The target was Cpp29 from Campylobacter: MLGTRFELDEEKILRENEYDLEDIYAKIEELATKRAGLTKVSKNHYEFRGEKNAQAHLGILVFNCLKHCDWFAKNVKTWEWLGDSNDENYVGDLIALFKKDKENVIWQ

The starting antibody Fv, numbered sequentially along each chain, was: VH: EVQLLESGGGLVQPGGSLRLSCAASGFTLSSYSMSWVRQAPGKGLEWVSTIMDVGDMSYDAESVKGRFTISRDNSKNTLYLQMNSLRAEDTAVYYCAKQPVYDDGSSGYYYEFPWGQGTLVTVSS VL: QSALTQPRSVSGSPGQSVTISCTGTRSDVGRLLFVSWYQQHPGKAPKVIIYDVSSRPSGVPDRFSGSKSGNTASLTISGLQAEDEADYYCSAVTNDGNLFGGGTKVTVL

Modelled complex:
């Protein structure tokens, strides 16, 4: 079952006080569930899973939404893609993936 | 100026193959999800395939799965569609498109979603 | 193959408003996710006019607006002008896949 999970740098968010931590979590949940059609499955490590057409739904959240959000990119500590058609236990490091694109200044 | 330019279309027999190219200028192709969308003569738009990242992650419409392969060469800023086992129902103008993104105002760079002019593929005996 | 349902045509006089609906298929009982709208003039490539339900790309006038309620998205063109005469397509991610609507011809009377 395909999914994504992340961990925010909460100490950084609270210390810098540029964004309200609860507002960030609420926005991510809105994007993941209402905009991307995923289901939240973890309280403390923010994990979202898709069912039917999961690859498209995950693509929306990851590549069309959060990848382009400066407030997410500068505050995420870990971010993983979960599962693959050939390996249900696959884990991909999305931060490392996006940093390979040296012209994508948000993730540098 | 943000632009996409498709090429590689033409006449091909059923069972044949073609490779379409889409050259991007004015933006870094690898920073965005890119799609192929087709339009049969006199018909509506049909999504074909999407490539989602700088790696090889992609997904295809059921009608082309196993026959078409989307890819890109980031050093040439070019998107490709390899079409194999072509059928008459694949006859269409093929467009490449930069896929729309969510915009919450935090990134002002991404308001342009160009489509190419299209390249015609005709599959006929 | 499933498609989103759009009216085949709508028409309006210059300066009036027209609304185009886009309804998801019953079989998926799903939501219309990440709705976009495309304008296509004859012989031209499609152009994105609305993305993410209601957002406008740079250069698209604010007389184009989008909304969603339940399983139906809407595109409204206010202040209708001659150049708005075109075909309009919606798209969405659904439980049945990535779908386009069948298209709506807008005629300016």
């Amino acid at each position: 079952m395909l999914g994504t999970r992340f961990e925010l740098d909460e100490e950084k968010i609270l210390r810098e006080n540029e964004y309200d931590l609860e507002d960030i979590y609420a926005k991510i949940e809105e994007l993941a569930t209402k905009r991307a059609g995923l289901t939240k499955v973890s309280k403390n490590h923010y994990e979202f899973r898709g069912e039917k057409n999961a690859q498209a739904h995950l693509g929306i959240l990851v590549f069309n939404c959060l990848k382009h959000c400066d407030w997410f990119a500068k505050n995420v500590k870990t971010w993983e893609w979960l599962g693959d058609s050939n390996d249900e236990n696959y884990v991909g490091d999305l931060i490392a993936l996006f940093k390979k694109d040296k012209e994508n200044v948000i993730w540098q | 100026e943000v632009q996409l330019l498709e090429s590689g279309g033409g006449l091909v027999q059923p069972g044949g193959s073609l490779r379409l190219s889409c050259a991007a200028s004015g933006f870094t192709l690898s920073s965005y999800s890119m799609s192929w969308v087709r339009q049969a003569p006199g018909k509506g738009l049909e999504w074909v395939s999407t490539i989602m990242d700088v790696g090889d992650m992609s997904y295809d419409a059921e009608s082309v799965k196993g026959r078409f392969t989307i890819s890109r060469d980031n050093s040439k800023n070019t998107l490709y569609l390899q079409m194999n086992s072509l059928r008459a129902e694949d006859t269409a103008v093929y467009y490449c498109a930069k896929q729309p993104v969510y915009d919450d105002g935090s990134s002002g760079y991404y308001y342009e979603f160009p489509w190419g002019q299209g390249t015609l593929v005709t599959v006929s005996s | 193959q499933s498609a989103l349902t759009q009216p085949r045509s709508v028409s309006g006089s210059p300066g009036q408003s027209v609304t185009i609906s886009c309804t998801g298929t019953r079989s998926d009982v799903g939501r219309l996710l990440f709705v976009s709208w495309y304008q296509q003039h004859p012989g031209k490539a499609p152009k994105v006019i609305i993305y993410d339900v209601s957002s406008r790309p740079s250069g698209v006038p604010d007389r184009f607006s989008g909304s969603k309620s339940g399983n139906t998205a809407s595109l409204t063109i206010s202040g209708l002008q001659a150049e708005d005469e075109a075909d309009y397509y919606c798209s969405a991610v659904t439980n049945d896949g990535n779908l386009f609507g069948g298209g709506t011809k807008v005629t300016v009377l």

All structures and binding effects here came from computation rather than measurement, and experiments might disagree with them.

The first trial combined heavy-chain D104F with light-chain R31S and G97A, and predicted affinity sank far below that of the starting sequence. D104, in CDR-H3, had hydrogen-bonded to target W71, which a phenyl ring cannot do in the same way. The light-chain residues had only grazed the target. The variant could not be placed reliably, so the cause remained uncertain.

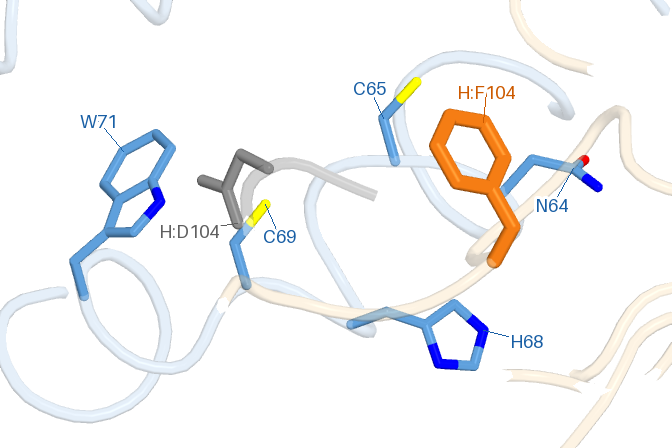
Heavy-chain D104F, overlaid on the earlier pose, is shown with the old side chain gray, the new one orange, and target N64, H68 and W71 blue. In every panel, a dashed line is a polar contact in that particular model; only those that persist from model to model count as bonds in the text.

For light-chain V93I, in CDR-L3, binding was expected to be on par with the parent sequence, the best design so far. Valine had rested against target A56, H57 and I60. The longer isoleucine kept A56 and I60 but lost H57, and the change was not retained.

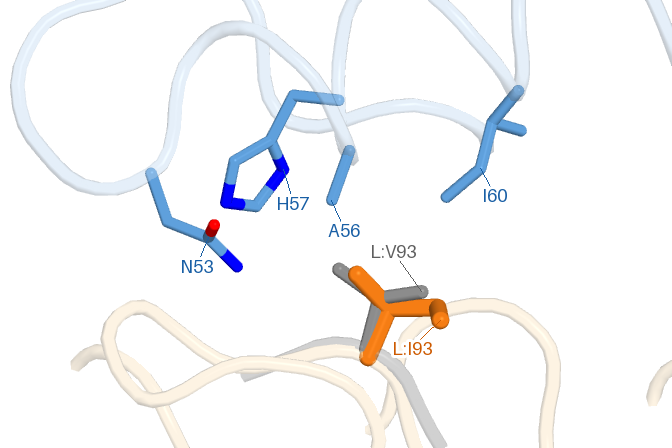
Light-chain V93I is shown with target A56, H57 and I60.

Introducing heavy-chain Y59W and P100Q with light-chain L33N left predicted binding essentially intact, and the parent sequence stayed. In CDR-H2, tryptophan covered target Q55 and A56 as tyrosine had. Position 100 lost its backbone hydrogen bond to target N64, and position 33 left target G37 and H57. The pose shifted, perhaps compensating: heavy-chain Q99 now bonded to N64 and light-chain L32 reached H57.

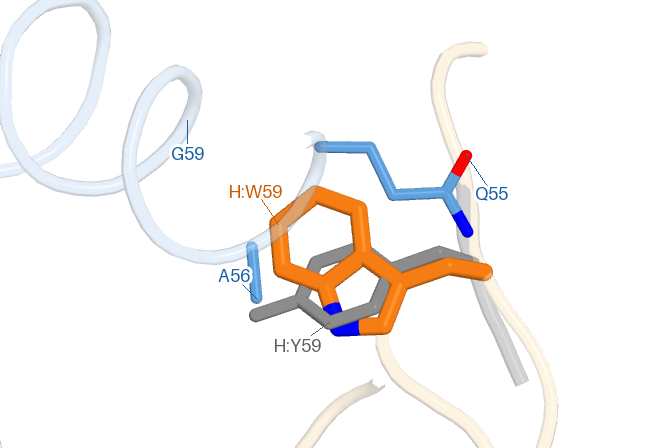
Heavy-chain Y59W is shown with target Q55, A56 and G59.

Given heavy-chain Y32W with light-chain R31L and D52Q, the antibody was predicted to bind worse. Tryptophan in CDR-H1 still lay against target H68, and R31 had had little contact to lose. The likeliest cost was in CDR-L2, where neutral glutamine gave up the salt bridge from D52 to target R35.

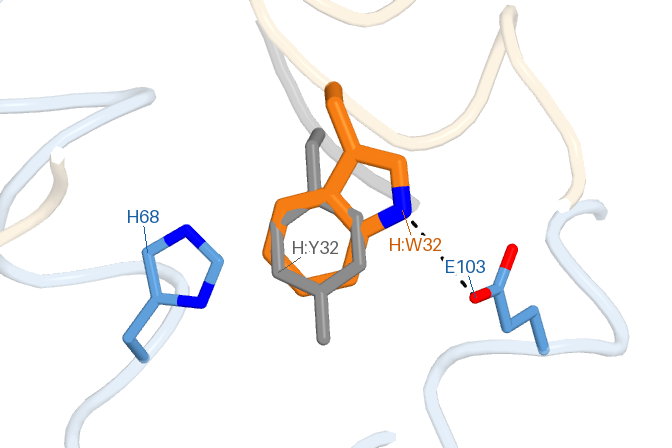
Heavy-chain Y32W is shown with target H68 and E103.

Where heavy-chain S33L and V54I were made alongside light-chain V93I, modelled affinity climbed, and all three entered the parent sequence. In CDR-H1, serine had merely brushed target F63 and N64, whereas leucine packed against G59 and F63. In CDR-H2, position 54 moved from target L97 and D101 onto F63, W81, G92 and L94. Since V93I alone had been neutral, the gain probably came from the heavy-chain pair covering this hydrophobic patch more fully.

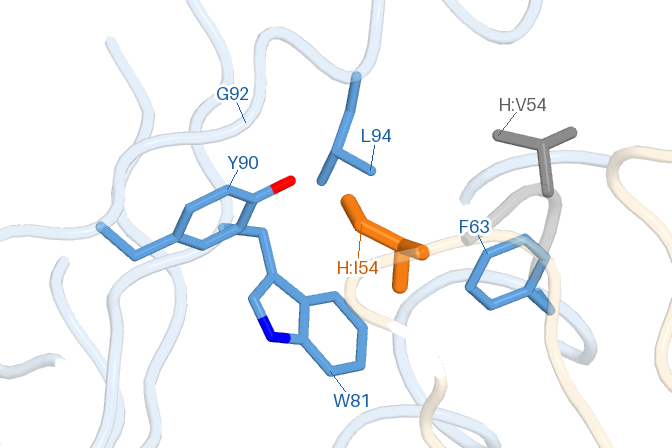
Heavy-chain V54I, with the old binder overlaid on the new pose, is shown with target F63, W81, G92 and L94.

With heavy-chain Q99T and Y109F and light-chain N95P, predicted affinity fell far below the new parent sequence. Y109, in CDR-H3, had hydrogen-bonded to the backbone of target V105 and leaned on V105 and I106; phenylalanine, lacking the hydroxyl, held neither. The other two positions had been marginal contacts, but the pose shifted, and the proline may also have constrained CDR-L3.

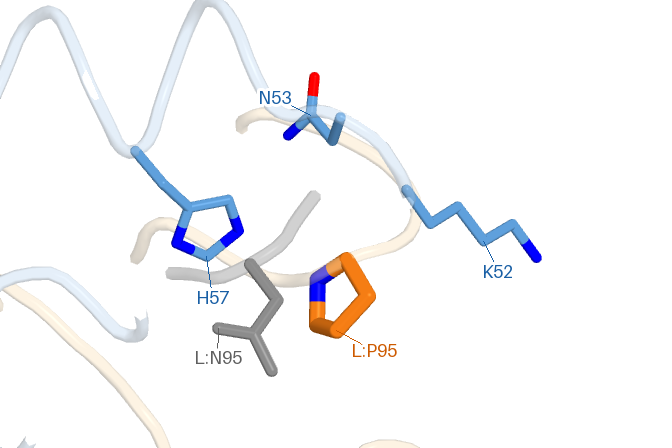
Light-chain N95P is shown with target K52, N53 and H57.

For heavy-chain M52N and D104F with light-chain R31L, expected binding was much weaker, and no dependable pose emerged. M52, in CDR-H2, had spread across target Q55, G59, F63 and W81, a largely nonpolar surface ill suited to a short amide. The aspartate that bonded to target W71 was also gone, so either loss could have mattered.

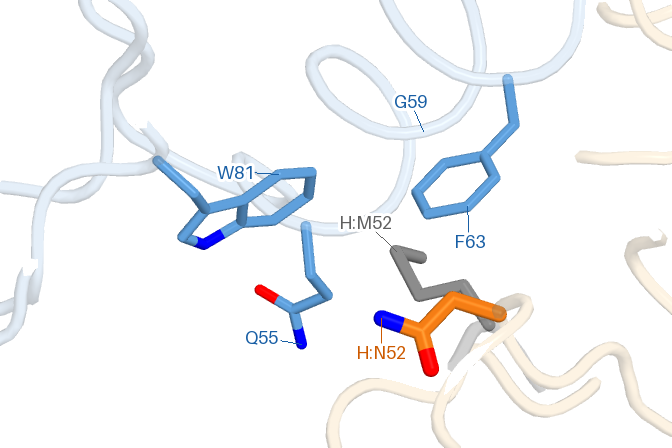
Heavy-chain M52N, overlaid on the earlier pose, is shown with target Q55, G59, F63 and W81.

Introducing heavy-chain D53Y, Y102S and Y111Q sharply lowered predicted binding and left the pose unresolved. D53 had been peripheral, but both CDR-H3 tyrosines were well engaged. Y102 had packed among target L31, R35, C65 and C69, hydrogen-bonded to K27 and paired backbones with N64, while Y111 had packed against and bonded to target H68. Serine seemed far too small to fill the space Y102 occupied, though its effect was not isolated.

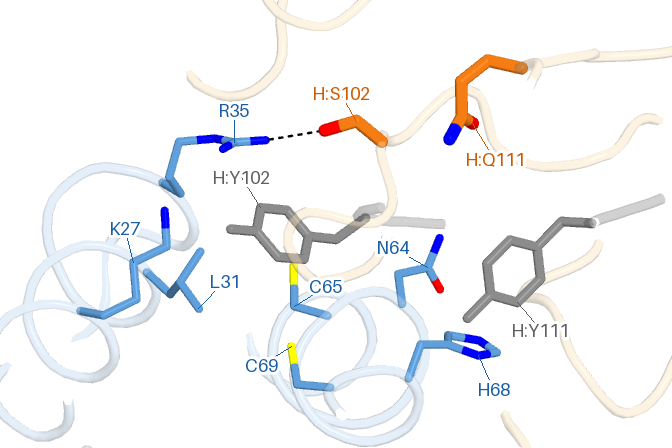
Heavy-chain Y102S and Y111Q are shown with target K27, L31, R35, N64 and H68.

Given heavy-chain M52T alone, the antibody was predicted to bind far worse, again without a reliable pose. Short, branched threonine presumably could not reach across target F63 and W81 as flexible methionine had. That would fit the earlier asparagine variant too.

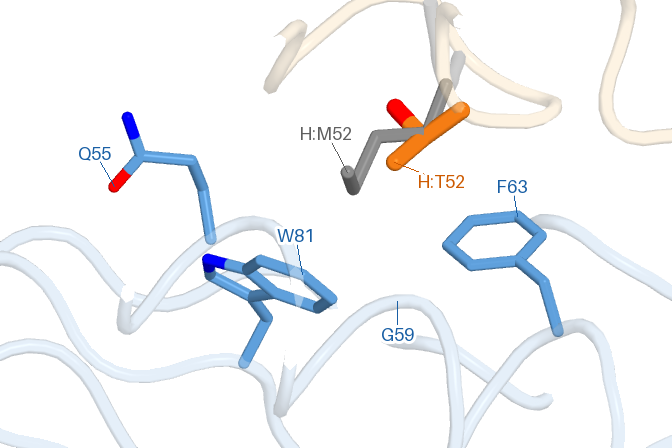
Heavy-chain M52T, overlaid on the earlier pose, is shown with target Q55, G59, F63 and W81.

Where heavy-chain Y59V and Y109F were combined with light-chain D52T, modelled affinity dropped steeply and the complex could not be placed with confidence. The changes removed the ring over target Q55 and A56, the hydroxyl bonded to target V105, and the charge paired with target R35. Any of these could have contributed.

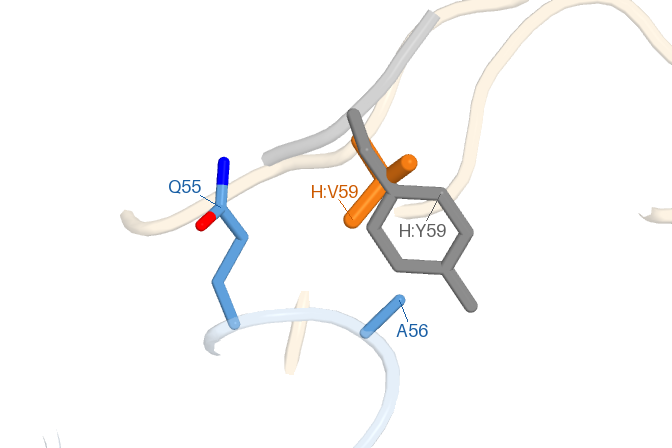
Heavy-chain Y59V, overlaid on the earlier pose, is shown with target Q55 and A56.

With heavy-chain Y32W and S106K and light-chain R31W, predicted affinity stayed level, and the parent sequence was kept. W32 settled against target H68, which tyrosine had only skimmed in this background, while light-chain W31 found no lasting partner. In CDR-H3, K106 lost the serine's hydrogen bond to the target D70 backbone, and Y111 lost its bond to H68. The added packing may have offset these losses.

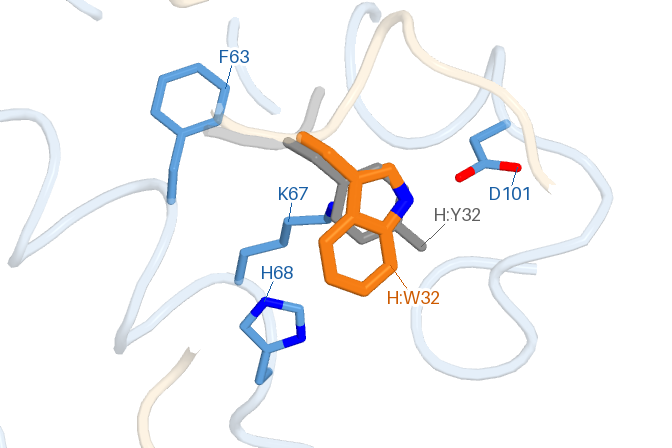
Heavy-chain Y32W is shown with target F63, K67, H68 and D101.

For light-chain L33Y, binding was expected to be stronger, and the change was carried forward. Leucine in CDR-L1 had made only glancing contact, whereas tyrosine lay across target K34, R35, A36, G37 and H57. Its broad ring probably suited this helix end and loop. Nearby, light-chain I93 regained target A56 and H57, and T94 made a backbone hydrogen bond to H57.

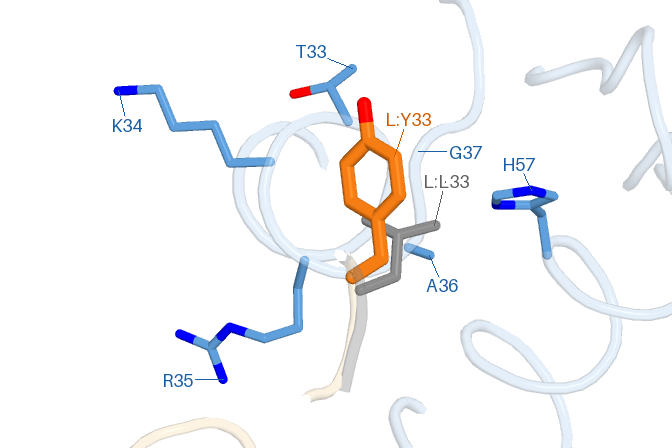
Light-chain L33Y, with the old binder overlaid on the new pose, is shown with target K34, R35, A36, G37 and H57.

Introducing heavy-chain Y32F left predicted binding about the same, and it was not adopted. Phenylalanine packed against target H68 just as tyrosine did in this parent sequence, suggesting that the hydroxyl was dispensable here.

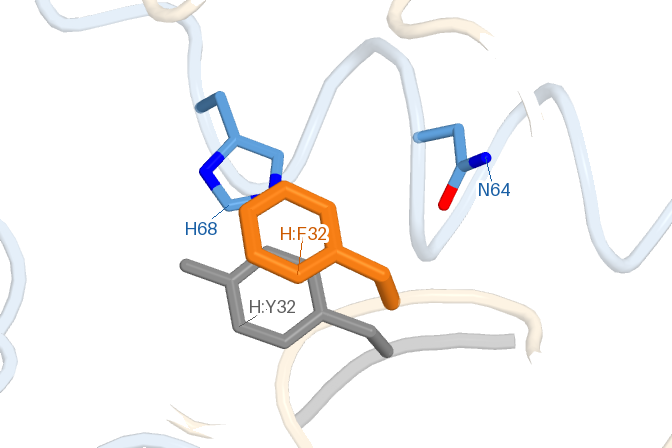
Heavy-chain Y32F is shown with target N64 and H68.

Given heavy-chain Y111F, the antibody was predicted to bind far worse. Tyrosine had both packed against and hydrogen-bonded to target H68; phenylalanine made no stable contact, and the antibody took a different pose. The H68 bond had been lost earlier without a net penalty, so the hydroxyl may also have helped hold CDR-H3 in shape.

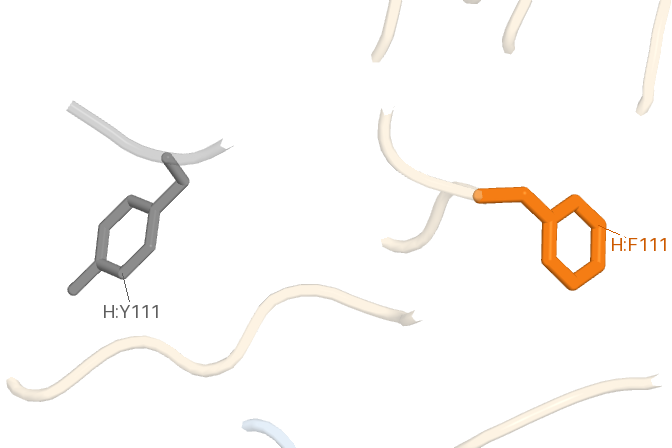
Heavy-chain Y111F is shown with the old binder overlaid on the new pose and no target residue near enough to draw.

Where heavy-chain Q99E was made with light-chain F34E and N95D, modelled affinity rose, and this became the parent sequence. In CDR-L1, E34 kept the contact with target I60 and added a salt bridge to R35, joining light-chain D52. In CDR-L3, D95 stayed against target K52 and traded a backbone bond to N53 for a hydrogen bond to H57. Heavy-chain position 99 still only brushed target N64. Acidic groups plausibly suited this basic surface, although no change was tested alone.

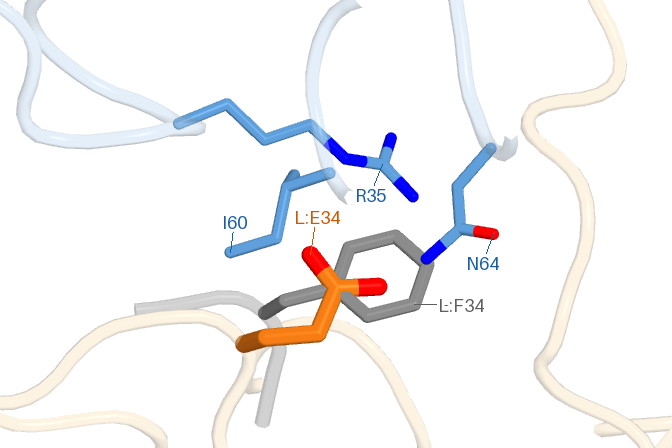
Light-chain F34E is shown with target R35, I60 and N64.

With heavy-chain E99Q and light-chain Y33S and E34F, predicted affinity sank below the parent sequence. The restored F34 packed against target R35, I60 and C65 but could not form the salt bridge. S33 bonded to the R35 backbone yet gave up the tyrosine's broad contact, and heavy-chain Q99 remained marginal. The new contacts apparently did not repay the lost ring and charge.

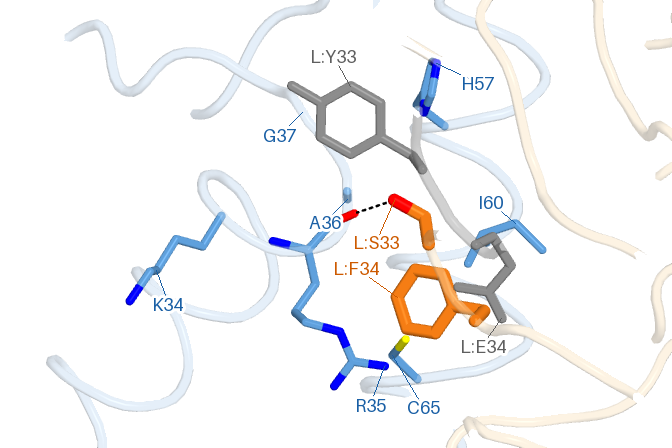
Light-chain Y33S and E34F are shown with target K34, R35, H57 and I60.

For heavy-chain S30K and D104T with light-chain N98G, expected binding was much weaker. T104 touched target H68 and C69 but lost the hydrogen bond to W71. In CDR-L3, glycine lost the asparagine's bond to target N53, and neighbouring D95 let go of H57. Heavy-chain position 30 stayed peripheral, so the missing polar contacts seemed the likelier cause.

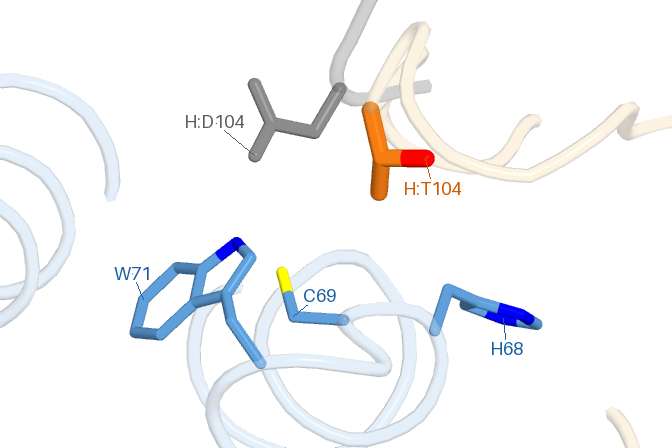
Heavy-chain D104T is shown with target H68, C69 and W71.

The best design overall carried heavy-chain S33L, V54I and Q99E with light-chain L33Y, F34E, V93I and N95D. It was predicted to bind far better than the start, through a confidently modelled interface.

Its sequence was: VH: EVQLLESGGGLVQPGGSLRLSCAASGFTLSSYLMSWVRQAPGKGLEWVSTIMDIGDMSYDAESVKGRFTISRDNSKNTLYLQMNSLRAEDTAVYYCAKEPVYDDGSSGYYYEFPWGQGTLVTVSS VL: QSALTQPRSVSGSPGQSVTISCTGTRSDVGRLYEVSWYQQHPGKAPKVIIYDVSSRPSGVPDRFSGSKSGNTASLTISGLQAEDEADYYCSAITDDGNLFGGGTKVTVL

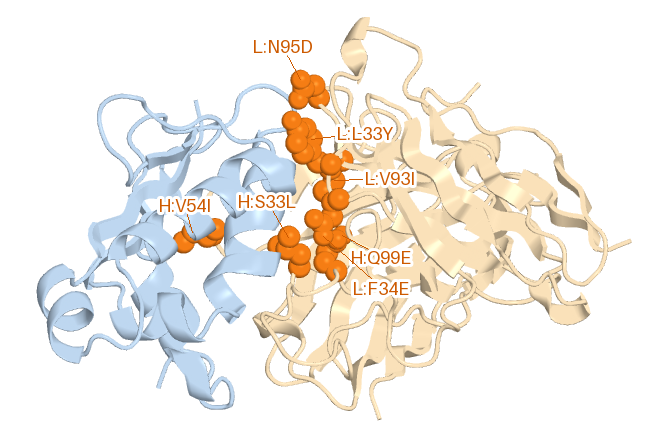
The final complex is shown with the target pale blue, the binder pale orange and the changed side chains as orange spheres.

Taken together, the predictions favored substantial hydrophobic side chains over target F63 and W81, supplied by heavy-chain L33, M52 and I54. They favored a broad ring at light-chain 33, against target K34, G37 and H57, and acidic residues at light-chain 34 and 52, facing target R35, with D95 beside target K52 and H57. In CDR-H3 they favored keeping Y102 against target L31 and C65, D104 bonded to target W71, and the hydroxyl of Y111. Heavy-chain 32 tolerated different aromatics, and heavy-chain 59 appeared to accept tryptophan.

The clearest things to avoid were a short polar residue at heavy-chain 52 and phenylalanine at heavy-chain 111. Replacing heavy-chain Y102, D104 or Y109, or neutralizing light-chain D52, also accompanied weaker predicted binding every time, though always alongside other changes.